Editing a nanobody against a nuclear transport factor 2 family protein

The target is a bacterial protein of the nuclear transport factor 2 family.

Target sequence: MSIAVMLPVYLNQLSGGRTLNCCGLMHHDAEQYENGELFARGRNEALARQRSFREGITEFSASLLDSRIEGNSALLHVQYAWTAADGTRHCQPGIHLQRWEGRMIRREDFWVGEQYEARRSQYFPDPA

Starting nanobody binder, numbered sequentially: EVQLVESGGGLVQAGGSLRLSCVASGITISNKILAWYRQPPGNERDWVATIYKNIKLYADSVKGRFTVSRDNAKNTLYLQMNSLEPEDTATYYCWDDKNDIWGQGTLVTVSS

Here is the predicted structure of the unmutated complex.
């Protein structure tokens, strides 16, 4: 099962803060959606947006809180943190849904900010 | 030639524990994508766990009960199986992504 093999490679890059390398596991025409809106059309745009975000910030980290594989989809619960250019510290949890095709990502939806909690409750509910 | 050899299977009571070993020869297992699969009697082979560097992933059915690990000095992959259930009865195989090779398997039988 290609996702079970390649997701650990993706997660190793993410955990090391190497998010530009994470883009390398996207198909060239893969799409990303943030909070339901098109964020990047294609790997090159995804890379450019990631590069732009990483400029001007420091102390970036990503911590995997939980993950789940369902067929060719991966669900990721991640905690992000960074220091903005003005010195402000940010902490942002997120939920990612990745659809894999072979050994690469075809589509990724992620939810942060106002839409985070609804998706966390949907995909990673608290124990009853 | 690259070879993987599993061991440690056997008969165990429900609720018990076993540790499986997979000794590799002909390759160094450090920094490789390695996995455990299992084949229940009369069924297809199912993915159990994958290890790559410090990342470990598990099938939902074994999460919290099984732990994959490796010892680079012994060139050995491990699967620690706790809280075993009869549904865990299967032949367990280790697998190496780079060479796409399997071990011969080791049988685990969990009795009620």
């Amino acid at each position: 099962m290609s996702i079970a093999v390649m997701l650990p490679v993706y997660l190793n890059q993410l955990s090391g803060g190497r998010t530009l390398n994470c883009c390398g596991l996207m198909h060239h025409d893969a799409e990303q959606y943030e909070n339901g809106e098109l964020f990047a059309r294609g790997r090159n745009e995804a890379l450019a947006r990631q590069r732009s975000f990483r400029e001007g910030i420091t102390e970036f980290s990503a911590s995997l809180l939980d993950s789940r594989i369902e067929g060719n989809s991966a669900l990721l619960h991640v905690q992000y943190a960074w220091t903005a250019a003005d010195g402000t510290r940010h902490c942002q949890p997120g939920i990612h849904l990745q659809r894999w095709e072979g050994r690469m990502i075809r589509r990724e939806d992620f939810w942060v900010g106002e839409q985070y909690e609804a998706r966390r409750s949907q995909y990673f509910p608290d124990p009853a | 030639e690259v070879q993987l050899v599993e061991s440690g299977g056997g008969l165990v009571q429900a609720g018990g524990s076993l540790r499986l070993s997979c000794v590799a020869s002909g390759i160094t297992i450090s920094n490789k994508i390695l996995a455990w699969y299992r084949q229940p009697p009369g069924n297809e082979r199912d993915w159990v766990a994958t290890i790559y560097k410090n990342i470990k992933l598990y099938a939902d059915s074994v999460k919290g009960r099984f732990t994959v690990s490796r010892d680079n000095a012994k060139n050995t992959l491990y699967l620690q199986m706790n809280s075993l259930e009869p549904e865990d009865t299967a032949t367990y195989y280790c697998w190496d992504d780079k060479n796409d090779i399997w071990g011969q398997g080791t049988l685990v039988t969990v009795s009620s």

All structures here are computer models, and every effect on binding is predicted from them rather than measured.

In the binder's CDR2, T50 hydrogen-bonds to the backbone of the target's A4 and rests against P8, both in a helix. True or false: T50→S would boost predicted affinity.

Result: True, it goes up. S50 keeps the hydrogen bond and gives up the P8 contact, so threonine's extra methyl group probably crowds the helix. This design becomes the parent, the best so far and the base for further edits.

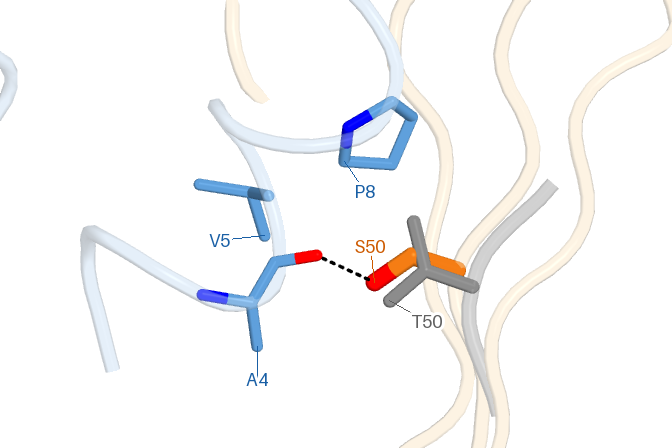
T50→S beside the target's A4, V5 and P8, with the old side chain gray, the new one orange and target residues blue. Each close-up shows one of several predicted models, with close polar atoms joined by dashes; some don't hold up in repeat predictions, and the text doesn't count them.

S50 bonds to the target's A4. In CDR3, D97 forms a salt bridge with the target's loop residue R103, while D100 has no lasting contact. Are S50→T, D97→Y and D100→N together a help, a hindrance or neither for predicted binding?

Result: A hindrance. The binder docks differently, with T50 against the target's V5, Y97 against P8 and N100 grazing N12. The A4 bond and the salt bridge disappear, but no single edit can be blamed.

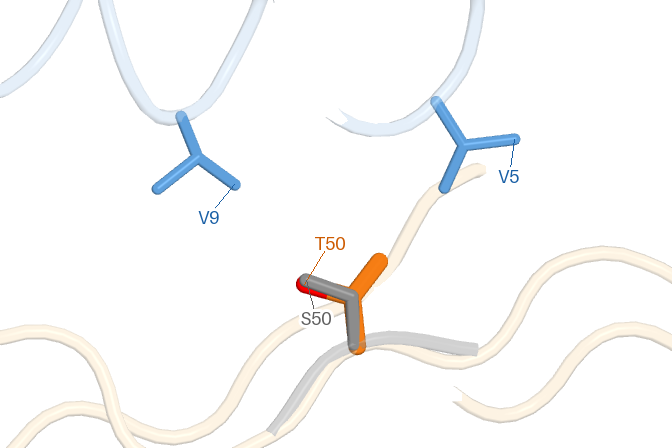
S50→T near the target's V5 and V9, with the designs superimposed.

Now S50→T and D97→Y, at the residues that hold the target's A4 and R103, come with N31→D, at a CDR1 position with no stable contact. Is this design predicted to bind worse than the parent?

Result: No, about the same, and the parent stays. T50 keeps the A4 bond, Y97 meets the target's V5 and hydrogen-bonds to R103, and D31 stays unengaged. The two shared edits therefore need not shift the docking.

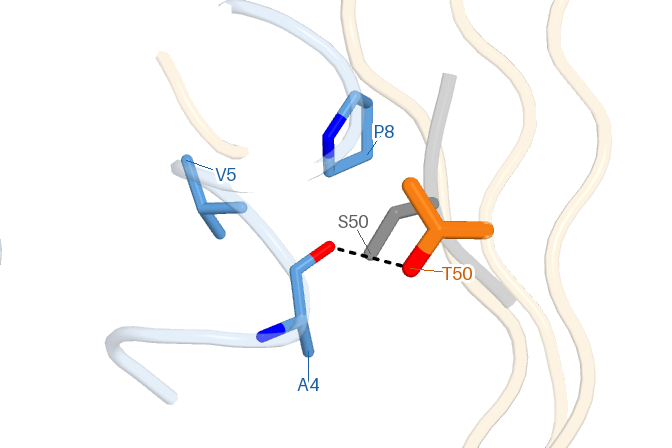
S50→T beside the target's A4, V5 and P8.

In CDR2, Y52 covers the target's P8, V9 and N12, and K53 also leans on N12. If we make Y52→D and K53→G, plus D97→Y at the salt bridge, do we lose predicted affinity?

Result: Yes, it falls steeply, and no reliable complex emerges. Trading an aromatic ring for a charge over nonpolar proline and valine is a plausible cause, though it is not tested alone.

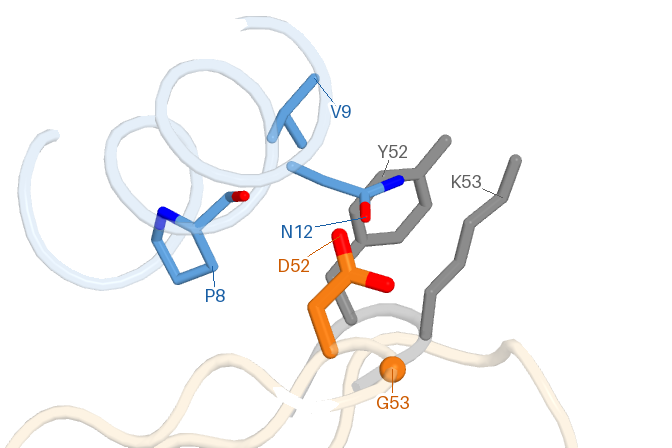
Y52→D and K53→G near the target's P8, V9 and N12.

Along with S50 and Y52, the binder's I55 grips the target helix, at P8, L11 and N12. How would you characterise the predicted effect of S50→G, Y52→W and I55→F?

Result: Severely impaired binding, with no dependable placement. Glycine removes a hydrogen-bonding hydroxyl and the larger rings may crowd the helix; their shares cannot be separated.

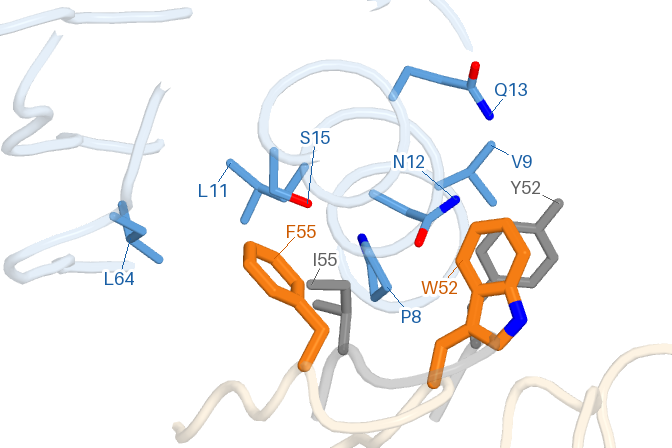
Y52→W and I55→F along the target helix around P8, V9, L11 and N12.

Return to S50 and its bond to the target's A4 backbone. True or false: S50→R alone would raise predicted affinity.

Result: False; it drops sharply, and the binder finds no convincing position. A site that favors serine over threonine probably has no room for a long, charged arginine.

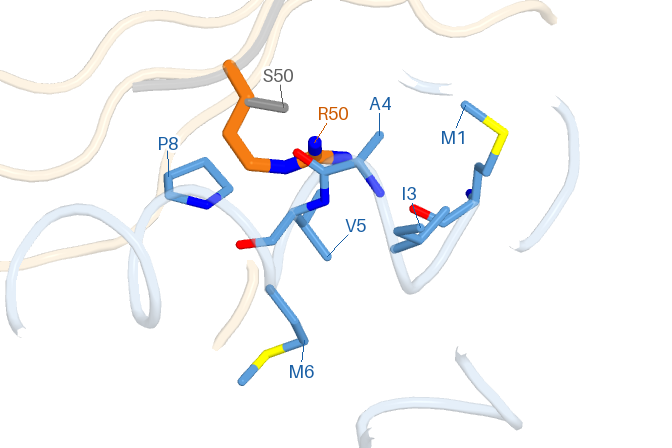
S50→R overlaid on the parent complex near the target's A4, V5 and P8.

D97 pairs its charge with the target's R103. What is your verdict on D97→G, which removes the side chain: a predicted help, a hindrance or neither?

Result: Neither, really, so the parent stands. G97 only brushes the target's V5, while the binder's L57 gains L11 and I69 and its I33 loses V9. The salt bridge seems dispensable, perhaps because water competes for those charges.

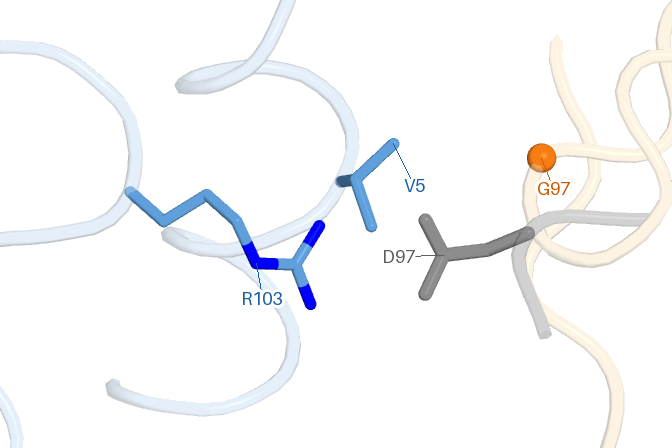
D97→G near the target's V5 and R103.

CDR1's I33 sits on the target's V5 and V9, and Y52 lies over P8, V9 and N12. Is the binder expected to be worse than the parent after I33→L and Y52→S?

Result: Yes, much worse, with no trustworthy docking. Serine would leave the ring's patch of helix uncovered, although the reshaped side chain at 33 may also matter.

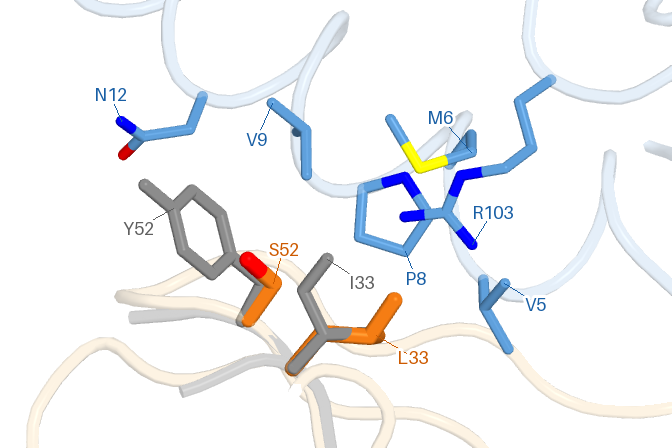
I33→L and Y52→S overlaid on the parent complex near the target's V5, P8, V9 and N12.

L57, in CDR2, nestles against the target's L7 and P8. Does L57→W cost predicted affinity?

Result: Yes, a great deal, and the model cannot settle on a complex. Tryptophan is probably too bulky for the space between the target's helix and the neighboring strand that carries I69.

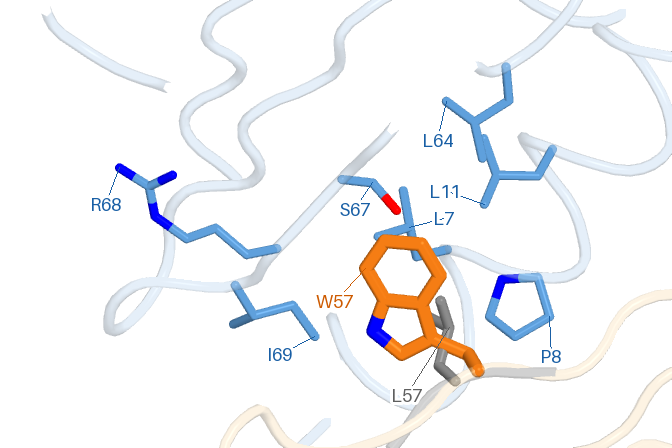
L57→W among the target's L7, P8, L11 and I69.

Take L57 again, on the target's L7 and P8, along with D97, paired with R103. Characterise the predicted outcome of L57→I and D97→Y.

Result: Improved binding, and this is the new parent. I57 adds the target's A4 and I69, spanning helix and strand, while Y97 lies on V5 and hydrogen-bonds to R103. The binder's framework residue D60 gains a salt bridge to R68 and a backbone hydrogen bond to I69. Isoleucine's branching may seat the binder better against the strand, though this design does not separate the edits.

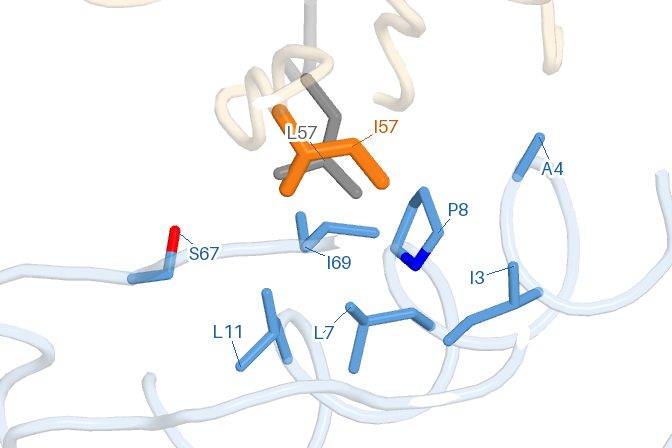
L57→I among the target's A4, L7, P8 and I69.

Y52 still covers the target's P8, V9 and N12, and I57 links the helix to I69. True or false: Y52→D with I57→L would strengthen predicted binding.

Result: False; it weakens greatly, leaving no credible arrangement. Leucine at 57 has allowed docking before, so suspicion falls mainly on placing aspartate over a nonpolar patch.

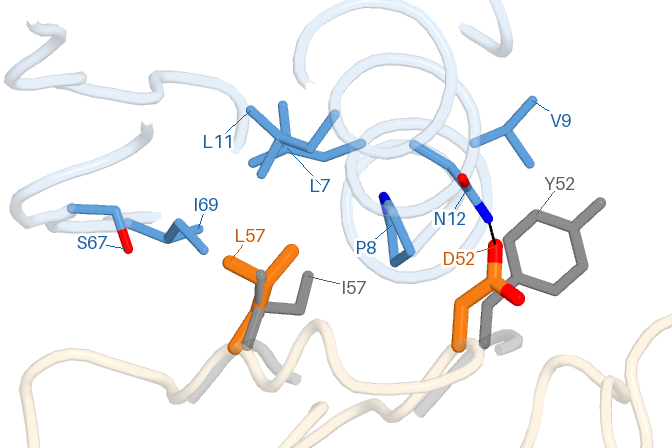
I57→L and Y52→D near the target's L7, P8, V9, N12 and I69.

The binder's I33 touches the target's V5, I55 touches P8, L11 and N12, and I57 touches A4, L7, P8 and I69. Would I33→R, I55→W and I57→Y help predicted binding, hinder it or do neither?

Result: A major hindrance, and the complex cannot be placed with any certainty. A charge and two big rings likely overfill sites suited to compact nonpolar groups, but their individual costs are unknown.

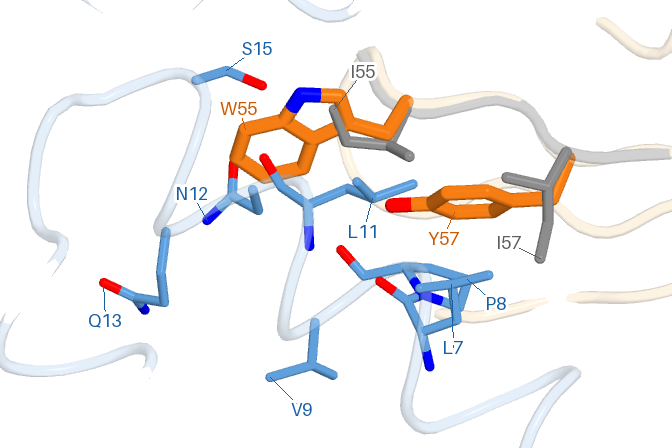
I57→Y and I55→W overlaid on the parent complex near the target's L7, P8, L11 and N12.

S50 bonds to the target's A4, I55 lies against P8, L11 and N12, and CDR2's Y58 skims I69. After S50→N, I55→E and Y58→M, is predicted binding worse than the parent's?

Result: Yes, far worse, with no well-defined interface. Glutamate may suit the target's L11 poorly and asparagine may be too large at 50, though neither is isolated.

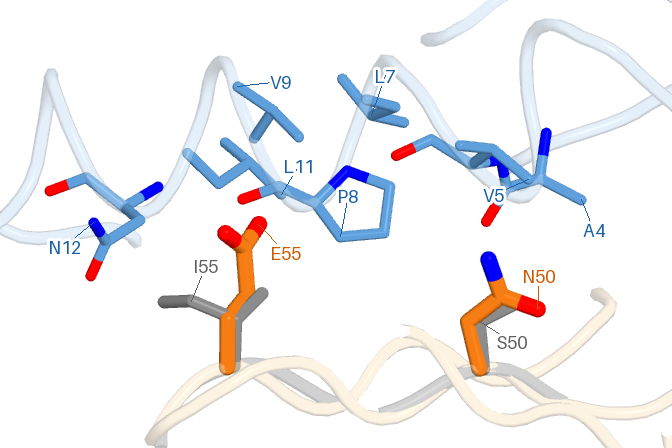
I55→E and S50→N overlaid on the parent complex near the target's A4, P8, L11 and N12.

In this parent, K53 makes only glancing contact with the target's N12. If we make K53→L, do we lose predicted affinity?

Result: No, it is about level, and the edit is not kept. L53 touches N12 just as lightly, suggesting that this position is too peripheral for its charge to matter much.

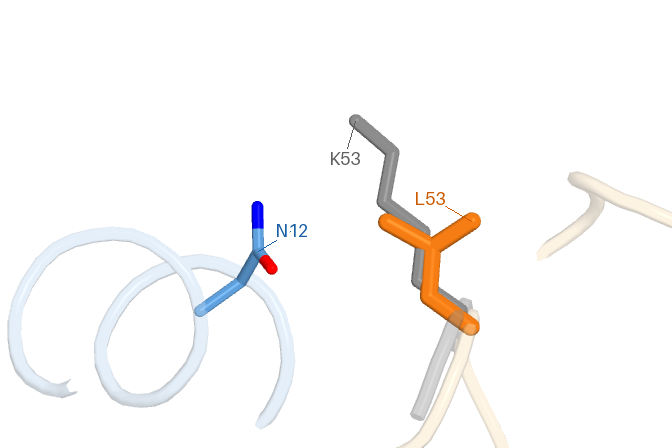
K53→L beside the target's N12.

CDR1's K32 has no persistent contact, while K53 and Y58 just reach the target's N12 and I69, respectively. How would you describe predicted binding after K32→L, K53→L and Y58→I?

Result: Improved binding, and all three edits pass into a new parent. Their contacts hardly change, and although the binder's D60 now also presses against the target's R68, the contacts do not clearly explain the gain. Since K53→L alone is neutral, the other edits or the combination presumably account for it.

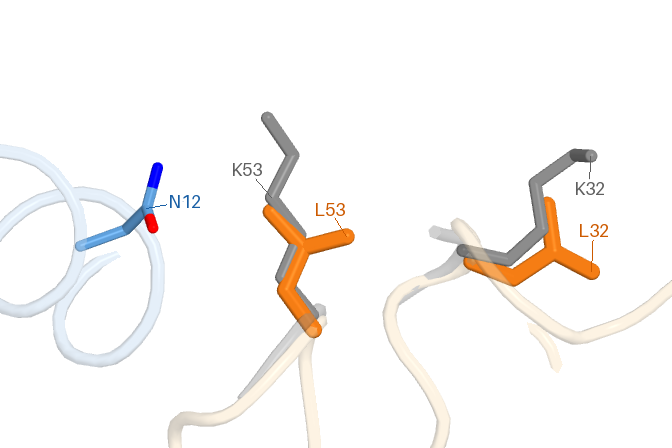
K53→L and K32→L with the target's N12.

I57 meets the target's A4, L7, P8 and I69. True or false: I57→L by itself would increase predicted affinity.

Result: False; it goes down. L57 picks up the target's L11 but loses A4, and the binder's D60 stops pressing on R68. These side chains are isomers, so shape is the likely difference, which supports a role for L57→I in the earlier gain.

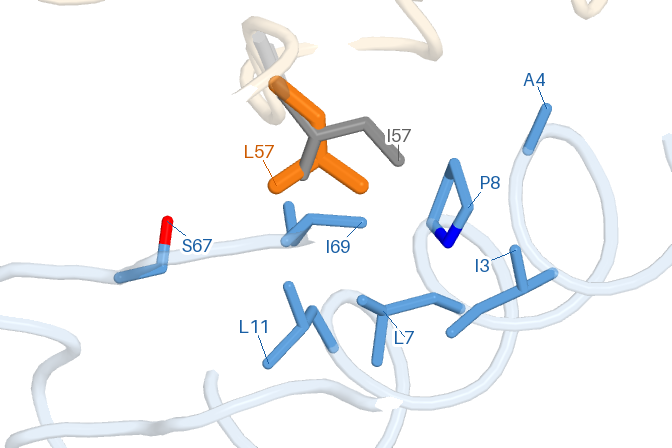
I57→L among the target's A4, L7, P8, L11 and I69.

I55 fits against the target's P8, L11 and N12. Is I55→T a predicted help, a hindrance or neither?

Result: A large hindrance. The binder shifts to another position, with T55 on the target's M1 and V5. Threonine is branched like isoleucine but smaller and polar, so nonpolar bulk here probably helps anchor the parent's arrangement.

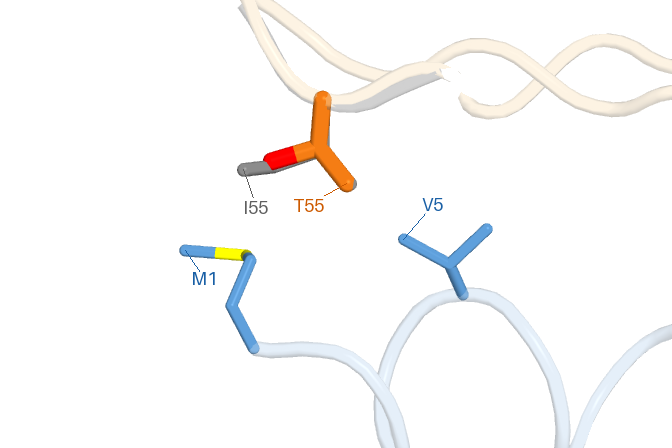
I55→T near the target's M1 and V5, with the designs superimposed.

S50 and I57 both contact the target's A4, whereas CDR2's N54 holds nothing consistently. Do S50→T, N54→S and I57→L give a worse predicted binder than the parent?

Result: Yes, it binds worse. T50 keeps its hydrogen bond and adds the target's P8, S54 stays out of contact, and L57 again trades A4 for L11. This fits the separate comparisons favoring serine at 50 and isoleucine at 57.

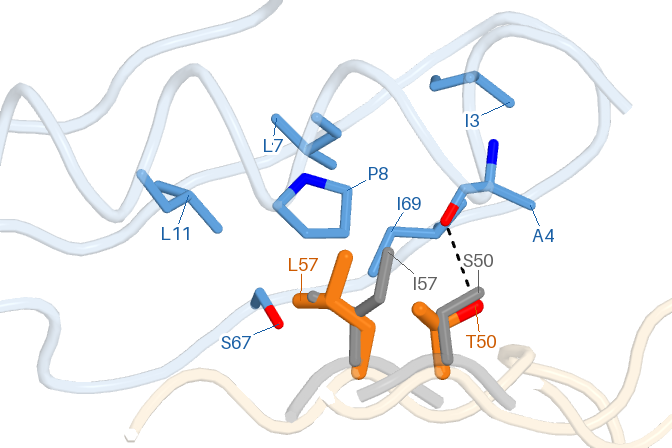
I57→L and S50→T near the target's A4, L7, P8 and I69.

Y52 lies across the target's P8, V9 and N12, L53 grazes N12, and Y97 engages V5 and R103. With Y52→G, L53→I and Y97→T, does predicted affinity suffer?

Result: Yes, heavily, and no reliable binding position remains. Positions 53 and 97 have tolerated other changes, making the lost ring at 52 the likeliest cause.

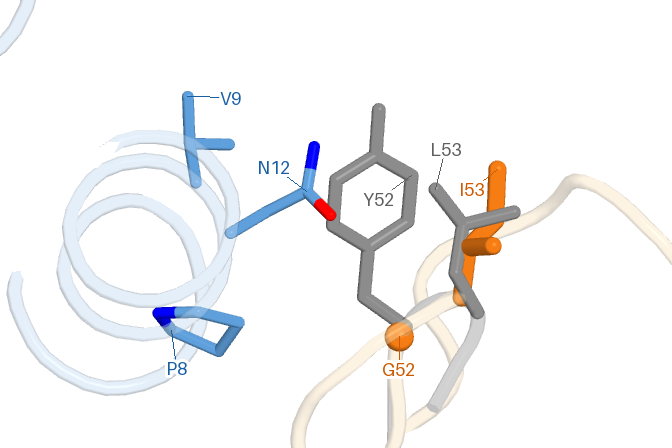
Y52→G and L53→I overlaid on the parent complex near the target's P8, V9 and N12.

The best design overall carries K32→L, T50→S, K53→L, L57→I, Y58→I and D97→Y. It has a confidently modelled interface and is predicted to bind far better than the start.

Final sequence: EVQLVESGGGLVQAGGSLRLSCVASGITISNLILAWYRQPPGNERDWVASIYLNIKIIADSVKGRFTVSRDNAKNTLYLQMNSLEPEDTATYYCWDYKNDIWGQGTLVTVSS

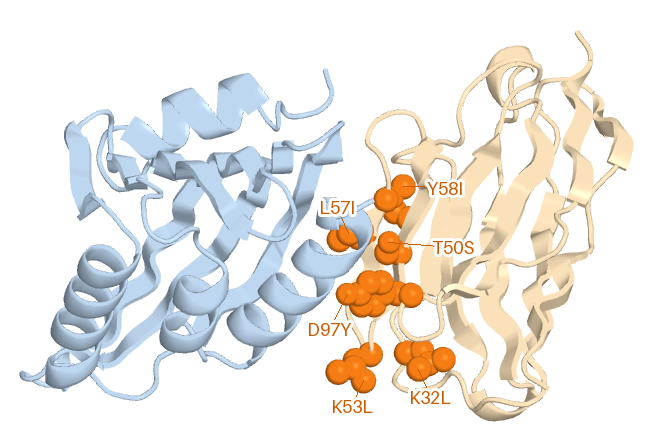
The final complex, with the target pale blue, the binder pale orange and side chains that differ from the start as orange spheres.

The predictions favor a close, mostly nonpolar fit to the target helix from A4 to N12, led by CDR2. They favor a small serine at binder position 50 to bond with the A4 backbone, isoleucine at 55 against P8, L11 and N12, and isoleucine at 57 to link the helix with I69. Tyrosine at 52 looks worth keeping: every design replacing it fares far worse, though always with other edits present.

Around this core, the binder's I33, W95 and Y97 cover the target's V5, and W47 meets A4 and I69. Framework residues D60 and K63, never edited, form salt bridges with the target strand's R68 and D66, although D60 also sits near the like-charged E70. Positions 53 and 97 appear more tolerant. The predictions argue against bulk at 50 or 57, a small polar residue at 55, and, less directly, charges on the helix's nonpolar face.